# A helical minibinder against a diguanylate cyclase

The starting design is an 84-residue minibinder with three helices, modelled against a diguanylate cyclase from Rhodocyclales. Its first and third helices lie along two helical stretches of the target, one near the N-terminus and one from the middle of the chain.

Target sequence: MAKRPAEDFSVLRRLLALARDFLQASDLSNVLEMAGQAVSELLHSDGSLLLVLDGKEEYVSEFGNRKGFGPVPDRSELLKHARRAITDRTPILLPEVAPNSGLRDGDLPSFGIASLIAYPFPPGKPLGALVSVWYRQGHRKELAQLIPILRLLGEITGAALGNVGFRQSLEDRIVAKTEELAEAERMHAVELVRRDSIEEDIHRLAVTDVMTGLLNRRGFFLHAERSIKLARRQQVQSALIFIDIDRLKTVNDAHGHDVGDDLIKDTGQILQHCFRDADVVARIGGDEFAVFTIDTAQADVLRTRIQEGRADFVARGDRAYPISFSIGIVQCDPMCDLSLTEYLRQADQLMYEQKRKHIPAQ

Starting design: DDDDDDDDDDDRRSIQSWFNNIFDSLLDLPDDIDPDVYLLIIQDLRDLIKRKRRKLPPHYPPEFRFFFVVMRTIFRYFRDYIDD

Backbone model:
């Protein structure tokens, strides 16, 4: 039914090999190189040029032996025919190039060219053109018979260029998106660190007395509630200590509030040295301090420790004002479940009773 | 998400390997093969390609589009000989 000459099968095998090679092509230059080689073989041309238009950019590849029996044309002369074929959307077939003037378009016979074909591809809206030339020793006159081969080659080459261009565009977009994402991640990491720092600062202000660096009243209750529960669980003795600075108002009135503040700071330092990091030491009012200590000594030992700490501080010897405390100590039995507030009330009462005793004597 | 990305890359390589195997098989055919036998092989490949295309997702790889253009171009060329 159908006839397939041996030449037709050879052409198809070459086009199939080209298509396979196009699947492995990495860029437009590779596609043009492979296409140009196939054109030279299939057309038996002496030279070929491929022009591809990609937006505003032009890609040009040249193939074949340029050492003819005369001057070899500048690529610009071949490109003129390529561009004309693209613009007109029709092949240009010059089976016999006359040695006559084409004064407007240059003079191809001056370059030894006998025949030329410029074939735009793909059909319809060409994105490129192929130019093939034959020198006089290899002259071929029946260019119209090459159109079926050029149509196949042009369609396959056009598809390959589209495939490579699409892949490159996707790769460019992936690189751009990857860089954009990395920058967003860096900015997000910086913001998270800033937020964590602000949250820590807010917490510190909520539980810390800025003058003494001790816990404030709220910090005392938060930490001491944890410590009293721990003491009960471990079945260890604890104590709550209520301390009031004697005559702070008098010091303020006589020496100014700056000196009164120094007395408050000194009191804080004395208490901080008397107790461990695990103990809860706080300034809970203007002249009032509280300590909650766990796994600890009896009240008499604790009172002696605080008085010795005060004495040691005073003995270092450069304060112009007296440092004196009233102290109430409540021993907290781990078997008893009194609230921290109730222990505070008892310690305050014991301190007040000591304060009354000191007033008559001194 | 990583498994989805790996699956897409594997599908792409599998499709490209499949295309390469088809081209290699056609190129390995003898130069003196009976033209009628060659046309039957081409027709069988057309049918196989149509079945493979139906199994592809709507966002098929660009290599499949290229392969489809190539095979359509070859089938169109042979159609003129078949109809004669």
């Amino acid at each position: 039914m159908a006839k397939r000459p041996a030449e037709d099968f050879s052409v198809l095998r070459r086009l199939l090999a080209l298509a396979r090679d196009f699947l492995q092509a990495s860029d437009l230059s590779n596609v043009l190189e492979m296409a140009g080689q196939a054109v030279s073989e299939l057309l038996h041309s002496d030279g070929s040029l491929l022009l591809v238009l990609d937006g505003k950019e032009e890609y040009v590849s040249e193939f074949g032996n340029r050492k003819g029996f005369g001057p070899v044309p500048d690529r610009s002369e071949l490109l003129k025919h390529a561009r004309r074929a693209i613009t007109d959307r029709t092949p240009i077939l010059l089976p016999e190039v006359a040695p006559n003037s084409g004064l407007r378009d240059g003079d191809l016979p001056s370059f030894g060219i006998a025949s030329l074909i410029a074939y735009p591809f793909p059909p319809g809206k060409p994105l490129g053109a192929l130019v093939s030339v034959w020198y006089r020793q290899g002259h071929r006159k029946e260019l119209a018979q090459l159109i079926p081969i050029l149509r196949l080659l042009g369609e396959i080459t056009g598809a390959a260029l589209g495939n490579v261009g699409f892949r490159q565009s996707l790769e460019d977009r992936i690189v751009a998106k990857t860089e954009e994402l990395a920058e967003a991640e860096r900015m997000h990491a910086v913001e998270l660190v800033r937020r964590d720092s602000i949250e820590e600062d807010i917490h510190r202000l909520a539980v810390t007395d800025v003058m003494t660096g001790l816990l404030n009243r709220r910090g005392f209750f938060l930490h001491a509630e944890r410590s009293i529960k721990l003491a009960r669980r471990q079945q260890v003795q604890s104590a709550l200590i209520f301390i009031d600075i004697d005559r702070l108002k008098t010091v303020n009135d006589a020496h100014g509030h700056d000196v009164g503040d120094d007395l408050i700071k000194d009191t804080g330092q004395i208490l901080q040295h008397c107790f461990r990091d695990a103990d809860v030491v706080a300034r809970i009012g203007g002249d009032e301090f509280a300590v909650f200590t766990i796994d600890t000594a009896q009240a008499d030992v604790l009172r002696t420790r605080i008085q010795e700490g005060r004495a040691d501080f005073v003995a270092r010897g450069d304060r112009a004002y007296p440092i004196s405390f009233s102290i109430g100590i409540v021993q907290c039995d781990p078997m008893c479940d009194l609230s921290l507030t109730e222990y505070l009330r008892q310690a305050d009462q014991l301190m007040y009773e000591q304060k009354r005793k000191h007033i008559p004597a001194q | 998400d990583d498994d989805d990305d790996d699956d897409d890359d594997d599908d792409r390589r599998s499709i490209q390997s499949w295309f390469n195997n088809i081209f290699d098989s056609l190129l390995d055919l003898p130069d003196d093969i009976d033209p009628d036998v060659y046309l039957l092989i081409i027709q069988d490949l057309r049918d196989l390609i149509k079945r493979k295309r139906r199994k592809l997702p709507p966002h098929y790889p660009p290599e499949f589009r290229f392969f489809f253009v190539v095979m359509r171009t070859i089938f169109r060329y042979f159609r003129d000989y078949i109809d004669d």

At the centre, binder Phe23 and Phe66 share a largely hydrophobic surface around target Ala19 and Leu23. Toward one end, binder Tyr38, Tyr77 and Phe78 gather around target Phe9 and Leu12. Salt bridges join binder Asp24, Asp31, Glu63 and Arg76 to target Arg20, Arg13, Arg167 and Glu155, respectively.

Binding has not been measured; all structures and outcomes here are computed predictions. Each trial makes several mutations together in the running best, initially the starting design.

## The rim and the end of the third helix

Trial 1, L27I/E63N/T73S, is predicted to be advantageous and becomes the running best. On the binder's first helix, Ile27 keeps leucine's backbone hydrogen bond to target Arg13 and its contacts with Arg13, Leu16 and Ala17, but no longer reaches Arg20. On the third helix, Asn63 exchanges a salt bridge with target Arg167 for a hydrogen bond to target Asn163. Binder Ser73 still hydrogen-bonds to target Glu155 but, lacking threonine's methyl group, leaves Leu152. Binder Tyr77 also loses a hydrogen bond to target Asp8. These contacts, mostly losses, do not readily explain the gain.

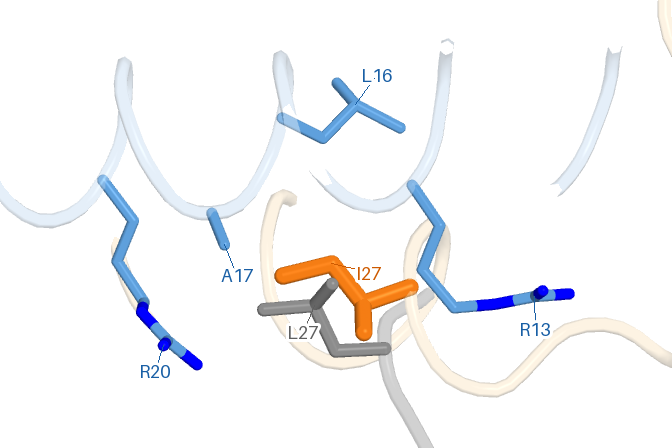
L27I among target Arg13, Leu16, Ala17 and Arg20, with the old side chain gray, the new one orange and the target's residues blue. Only one of the repeated predictions is pictured each time, with dashes for its possible hydrogen bonds; some don't hold up in repeat predictions, and the text doesn't count them.

Trial 2 introduces D31E/L40D/V69T, which is predicted to be tolerated but brings no gain, so the running best stands. In the binder loop after the first helix, Glu31 only grazes target Arg13, where aspartate makes a salt bridge. Binder Thr69, similar in shape to valine, stays against target Ala159 but loses Glu155. Position 40, on the second helix, has no lasting target contact in either form. New contacts from binder Pro35 to target Pro5 and from binder Tyr77 to target Asp8 may offset the losses.

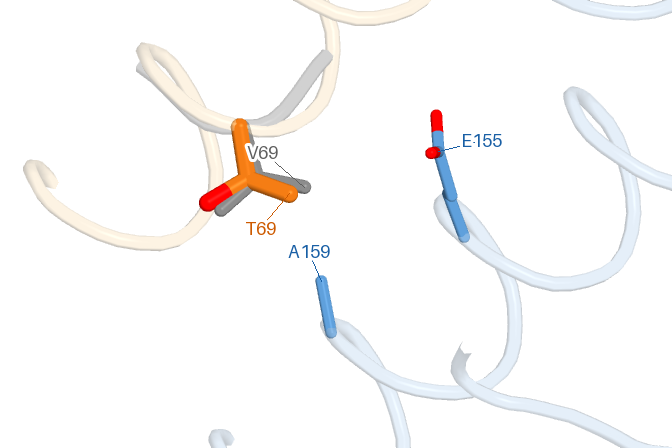
V69T beside target Glu155 and Ala159.

With Q16I/F78V/Y81A in trial 3, the modelled interface improves greatly, and all three mutations are carried forward. Binder residue 16 only brushes target Leu23 and Gln24, before and after. The larger changes lie at the end of the third helix, where Val78 keeps target Leu12 but gives up Phe9. Binder Tyr81 rests against target Lys3 and Asp8 and hydrogen-bonds to Asp8 and the Arg4 backbone, whereas Ala81 simply touches target Met1. Removing two bulky rings may let the helix settle more comfortably, although no single mutation can be credited.

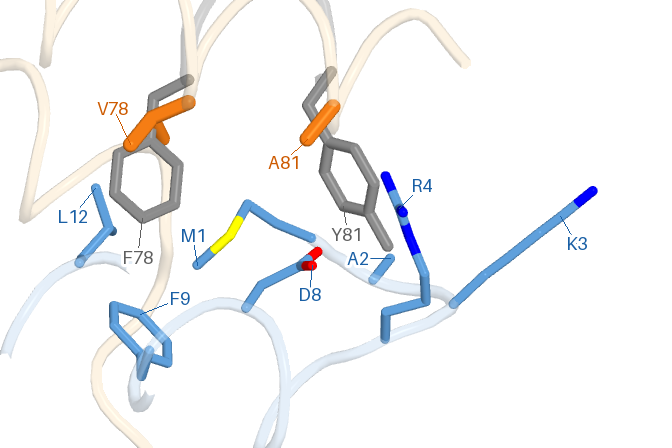
Y81A and F78V with target Met1, Lys3, Arg4, Asp8, Phe9 and Leu12.

## The central patch and its borders

Trial 4, D1N/F23E/F66W, comes out far behind in the prediction and is discarded. The variant cannot be placed reliably on the target, so only the old contacts offer clues. Binder Asp1 has no stable partner, but Phe23 covers target Leu16, Ala19, Arg20 and Leu23, and binder Phe66 fits between the two target helices. Glutamate would bring a charge onto a largely nonpolar surface, and tryptophan may be too large for the space. Either could be responsible.

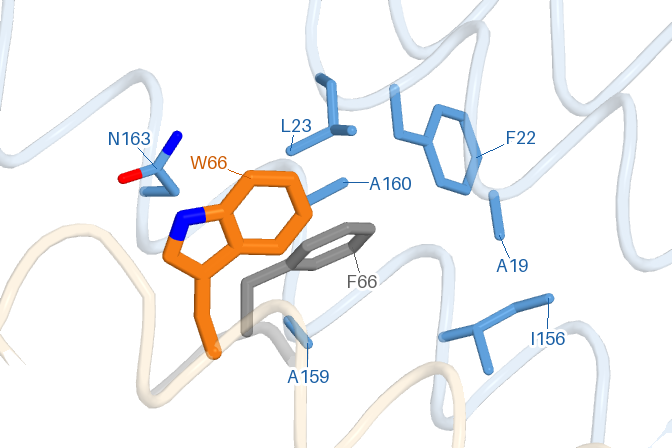
F66W with target Ala19, Phe22, Leu23, Ile156, Ala159, Ala160 and Asn163.

N20S/P61F/N63P, in trial 5, comes out about level with the running best and is not kept. Binder residue 20 remains at the fringe of target Arg20 and Leu23, and the new ring at loop position 61, like the proline before it, finds no steady partner. Binder Pro63 lacks the amide that hydrogen-bonds to target Asn163, while binder Phe19 settles against target Leu23. The hydrogen bond therefore seems dispensable, or at least easily compensated.

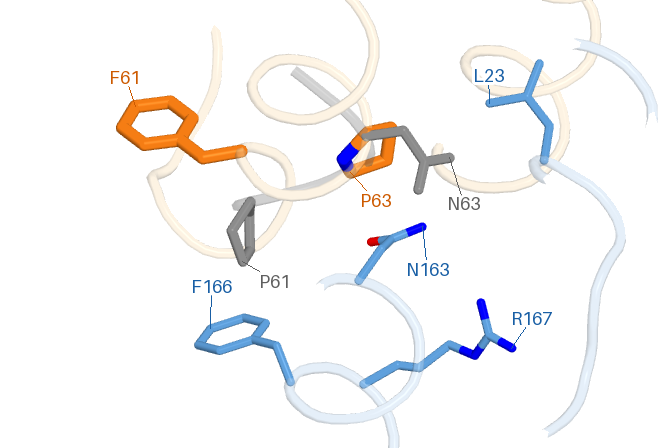
N63P and P61F with target Leu23, Asn163, Phe166 and Arg167.

Trial 6 makes I16A/F19M/V69Q and is expected to leave affinity about unchanged; the running best stays. Binder positions 16 and 19 lose their faint touch on target Leu23, and binder Gln69 lies against target Ala159 just as valine does. Since both threonine and glutamine are accepted there, position 69 is probably exposed enough for a polar group to remain hydrated.

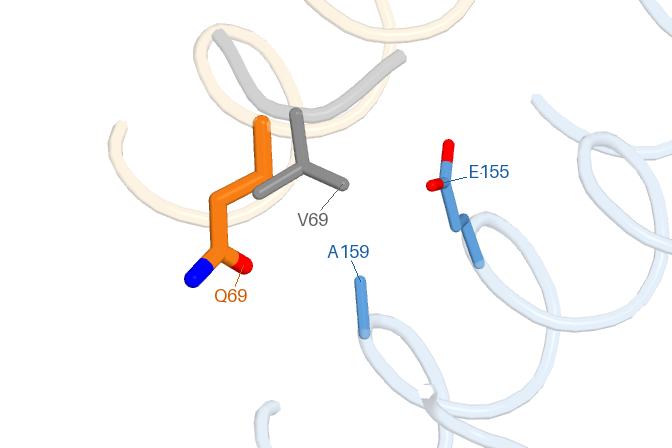
V69Q next to target Glu155 and Ala159.

In trial 7, F23E/I27W/A81N is predicted to be severely damaging and is dropped. Binder Glu23 retains only a glancing contact with target Leu23. The binder shifts, and its Trp27 leaves target Arg13 and Ala17 to cover Leu16, Ala19 and Arg20, much of the surface that phenylalanine vacates. Binder residue 81 moves from target Met1 to Pro148. The shift also breaks the salt bridge from binder Asp24 to target Arg20 and the backbone hydrogen bond from binder Leu29 to target Arg13. In this combination, a ring supplied from the next helical turn appears to be a poor substitute for Phe23.

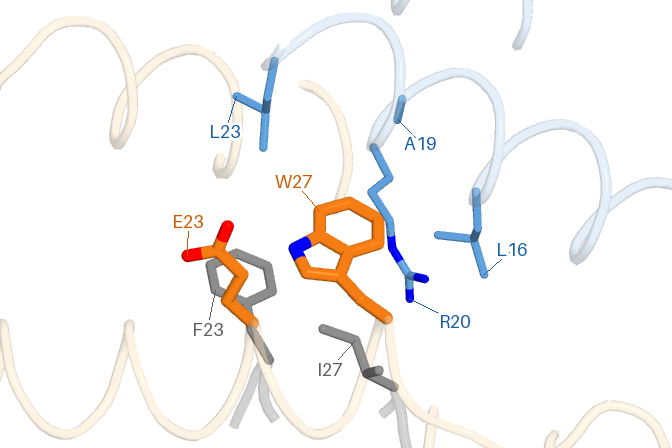
I27W and F23E with target Leu16, Ala19, Arg20 and Leu23, the old binder superimposed on the new pose.

Trial 8, D31I/P61V/F66M, is expected to reduce affinity and is not adopted. Binder Ile31 cannot form the salt bridge with target Arg13 and meets Ala6 instead, while binder position 61 still has no steady contact. Binder Met66 preserves much of the ring's packing but loses target Ile156 and Asn163. The pose shifts, and binder Ile27 stops leaning on target Arg13. A flexible methionine may fill the site less well than phenylalanine, though the missing charge pair could matter too.

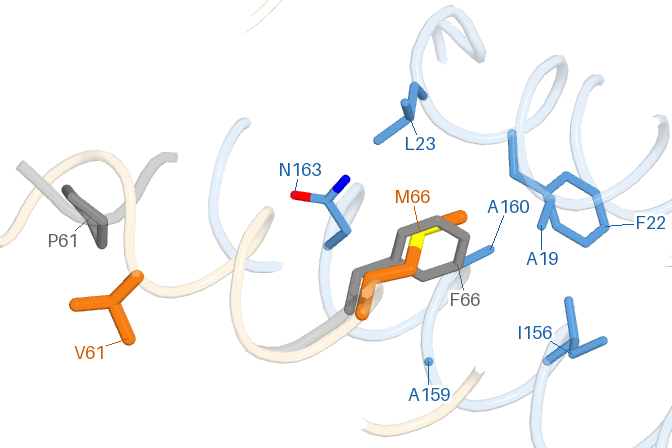
F66M and P61V with target Ala19, Phe22, Leu23, Ile156, Ala159, Ala160 and Asn163.

## Along the target's N-terminal helix

Under P30F/I33V/A81D in trial 9, the modelled interface deteriorates sharply, and the running best is retained. No dependable pose emerges. Before mutation, the binder's loop sets Pro30 lightly against target Arg13 and Ile33 against target Phe9, while binder Ala81 touches target Met1. Replacing proline may loosen the loop, and an aspartate at 81 might be repelled by target Asp8, but both explanations are conjecture.

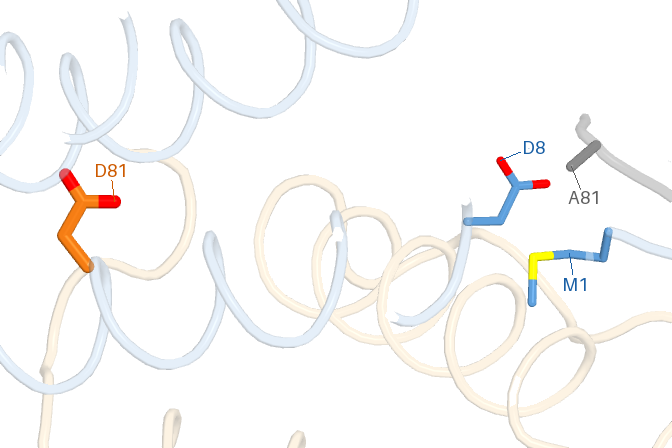
A81D with target Met1 and Asp8, the variant superimposed on the earlier design's pose.

Trial 10, D1L/P61S/V78I, is predicted to be tolerated, without a gain that would carry it forward. Binder positions 1 and 61 remain free of steady target contacts. Binder Ile78 meets target Leu12 as valine does, and binder Phe19 moves closer to target Leu23. Position 78 seems to have room for either branched aliphatic side chain.

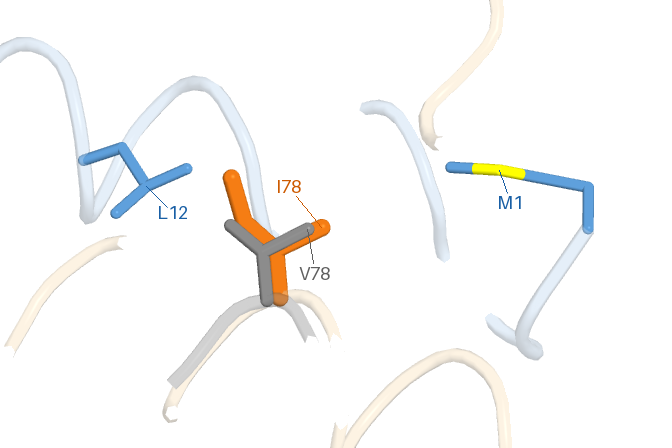
V78I with target Met1 and Leu12.

The trial 11 variant, N20S/D24N/R46M, is expected to be a stronger binder and becomes the running best. Binder Asn24 replaces the salt bridge to target Arg20 with a hydrogen bond. Binder Ser20 skims target Arg20 and Leu23 but no longer Gln24, and position 46, on the second helix, has no persistent target contact before or after. Elsewhere, binder Phe19 gains packing against target Leu23, and binder Ile74 against target Leu152. Closer seating of these hydrophobic groups may explain the benefit. N20S also occurs in the neutral trial 5, which points tentatively toward the other two mutations.

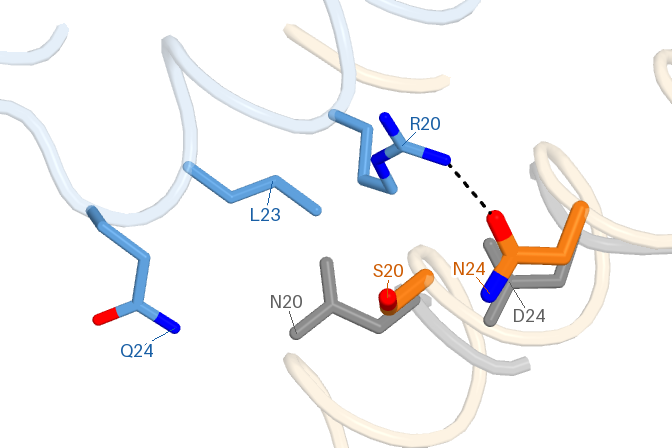
N20S and D24N beside target Arg20, Leu23 and Gln24.

Trial 12 combines F23Q/L29G/Y38M, which is predicted to be highly damaging and is set aside. The variant's position on the target is uncertain. The mutations remove the binder's Phe23 ring from the central patch and its Tyr38 ring from target Phe9 and Leu12. They also put a flexible glycine where the binder's backbone hydrogen-bonds to target Arg13. Glutamine is neutral, so if position 23 drives this result and those with glutamate, the common cause is more likely lost hydrophobic packing than charge alone.

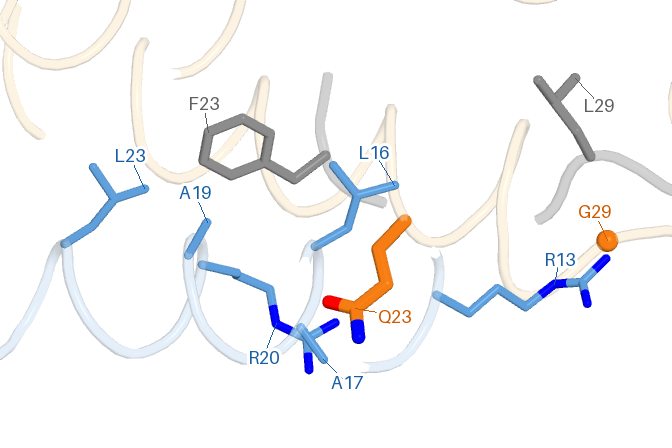
F23Q and L29G with target Arg13, Leu16, Ala17, Ala19, Arg20 and Leu23, the variant overlaid on the earlier design's pose.

## The seam between the target helices and its ends

S20L/N24D/F66Q, in trial 13, is expected to give a much weaker binder and is not retained. On the first helix, Leu20 now lies firmly against target Arg20, and Asp24 restores the salt bridge to it. Binder Gln66, however, keeps only target Ala159, losing Ala19, Phe22, Leu23 and Ala160. A polar amide is poorly matched to that nonpolar hollow, which makes F66Q the likeliest cause, although reversing D24N may contribute.

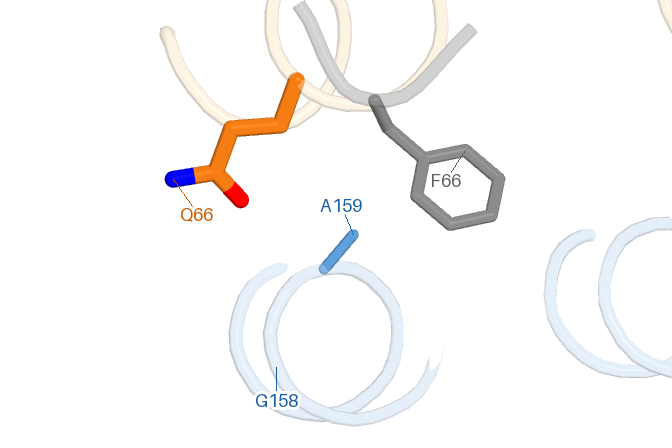
F66Q with target Gly158 and Ala159, the old binder overlaid on the new pose.

Trial 14 makes L26Y/D31E/I74A, and the modelled interface deteriorates greatly, leaving the running best in place. Binder Tyr26 scarcely reaches target Leu16, against which leucine sits well. Binder Ala74 loses Leu16 too and only grazes target Leu12 and Leu152. Binder Glu31 keeps the salt bridge to target Arg13, so the hydrophobic changes are the more plausible causes. Binder Ile27 and Val78 also lose some packing, and new contacts from binder Pro35 and Tyr77 evidently do not compensate.

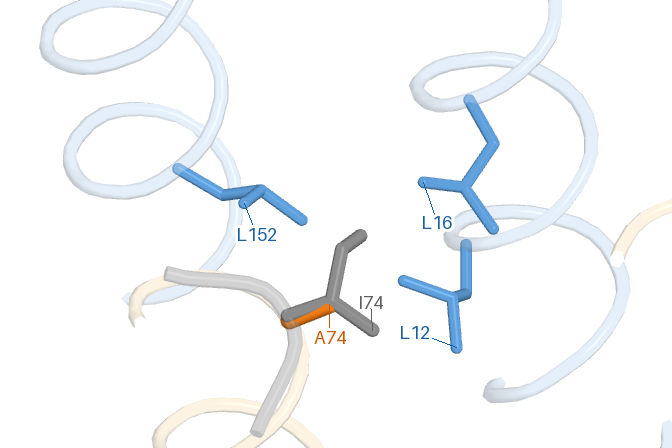
I74A among target Leu12, Leu16 and Leu152.

In trial 15, F19L/Y38F/N63E comes out roughly even in the prediction and is not carried forward. Binder Leu19 maintains contact with target Leu23, and binder Phe38 with target Phe9 and Leu12, suggesting that the tyrosine hydroxyl adds little. Binder Glu63 gives up the hydrogen bond to target Asn163 and rests on Leu23, again implying that this bond is optional.

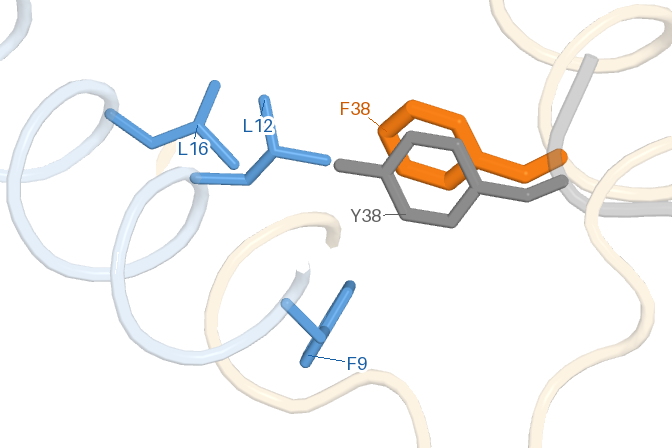
Y38F with target Phe9, Leu12 and Leu16.

## The interface as a whole

The best design overall is that of trial 11, carrying Q16I/N20S/D24N/L27I/R46M/E63N/T73S/F78V/Y81A. It comes out far ahead of the starting design in the prediction, and its interface is modelled with confidence.

Final design: DDDDDDDDDDDRRSIISWFSNIFNSLIDLPDDIDPDVYLLIIQDLMDLIKRKRRKLPPHYPPNFRFFFVVMRSIFRYVRDAIDD

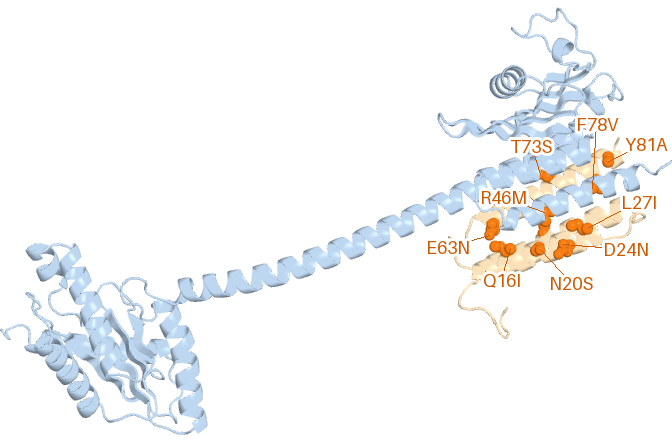
The whole final complex, with the target pale blue, the binder pale orange and the side chains that differ from the start as orange spheres.

The predictions favor a binder that covers the target's hydrophobic strip from Phe9 and Leu12 through Leu16 and Ala19 to Leu23, along with neighbouring Leu152, Ile156 and Ala159. Phenylalanines at binder positions 23 and 66 appear to anchor this cover. They are supported by the binder's aliphatic Leu26, Ile27, Val70 and Ile74, by Tyr77, and by either tyrosine or phenylalanine at 38. At the end of the third helix, the favored combination is compact, with valine or isoleucine at 78 and alanine at 81.

Around the rim, the favored design pairs binder Asp31 and the nearby backbone with target Arg13, binder Asn24 with target Arg20, and binder Ser73 and Arg76 with target Glu155. Additional salt bridges are not necessarily better, and binder positions 16, 19, 20, 61, 63 and 69 accept some variety. Although every mutation is tested alongside others, the predictions argue against polar residues at 23, replacing the phenylalanine at 66, disturbing the aliphatic packing at 26 and 74, and combinations that alter the loop at 29 and 30 or place asparagine or aspartate at 81.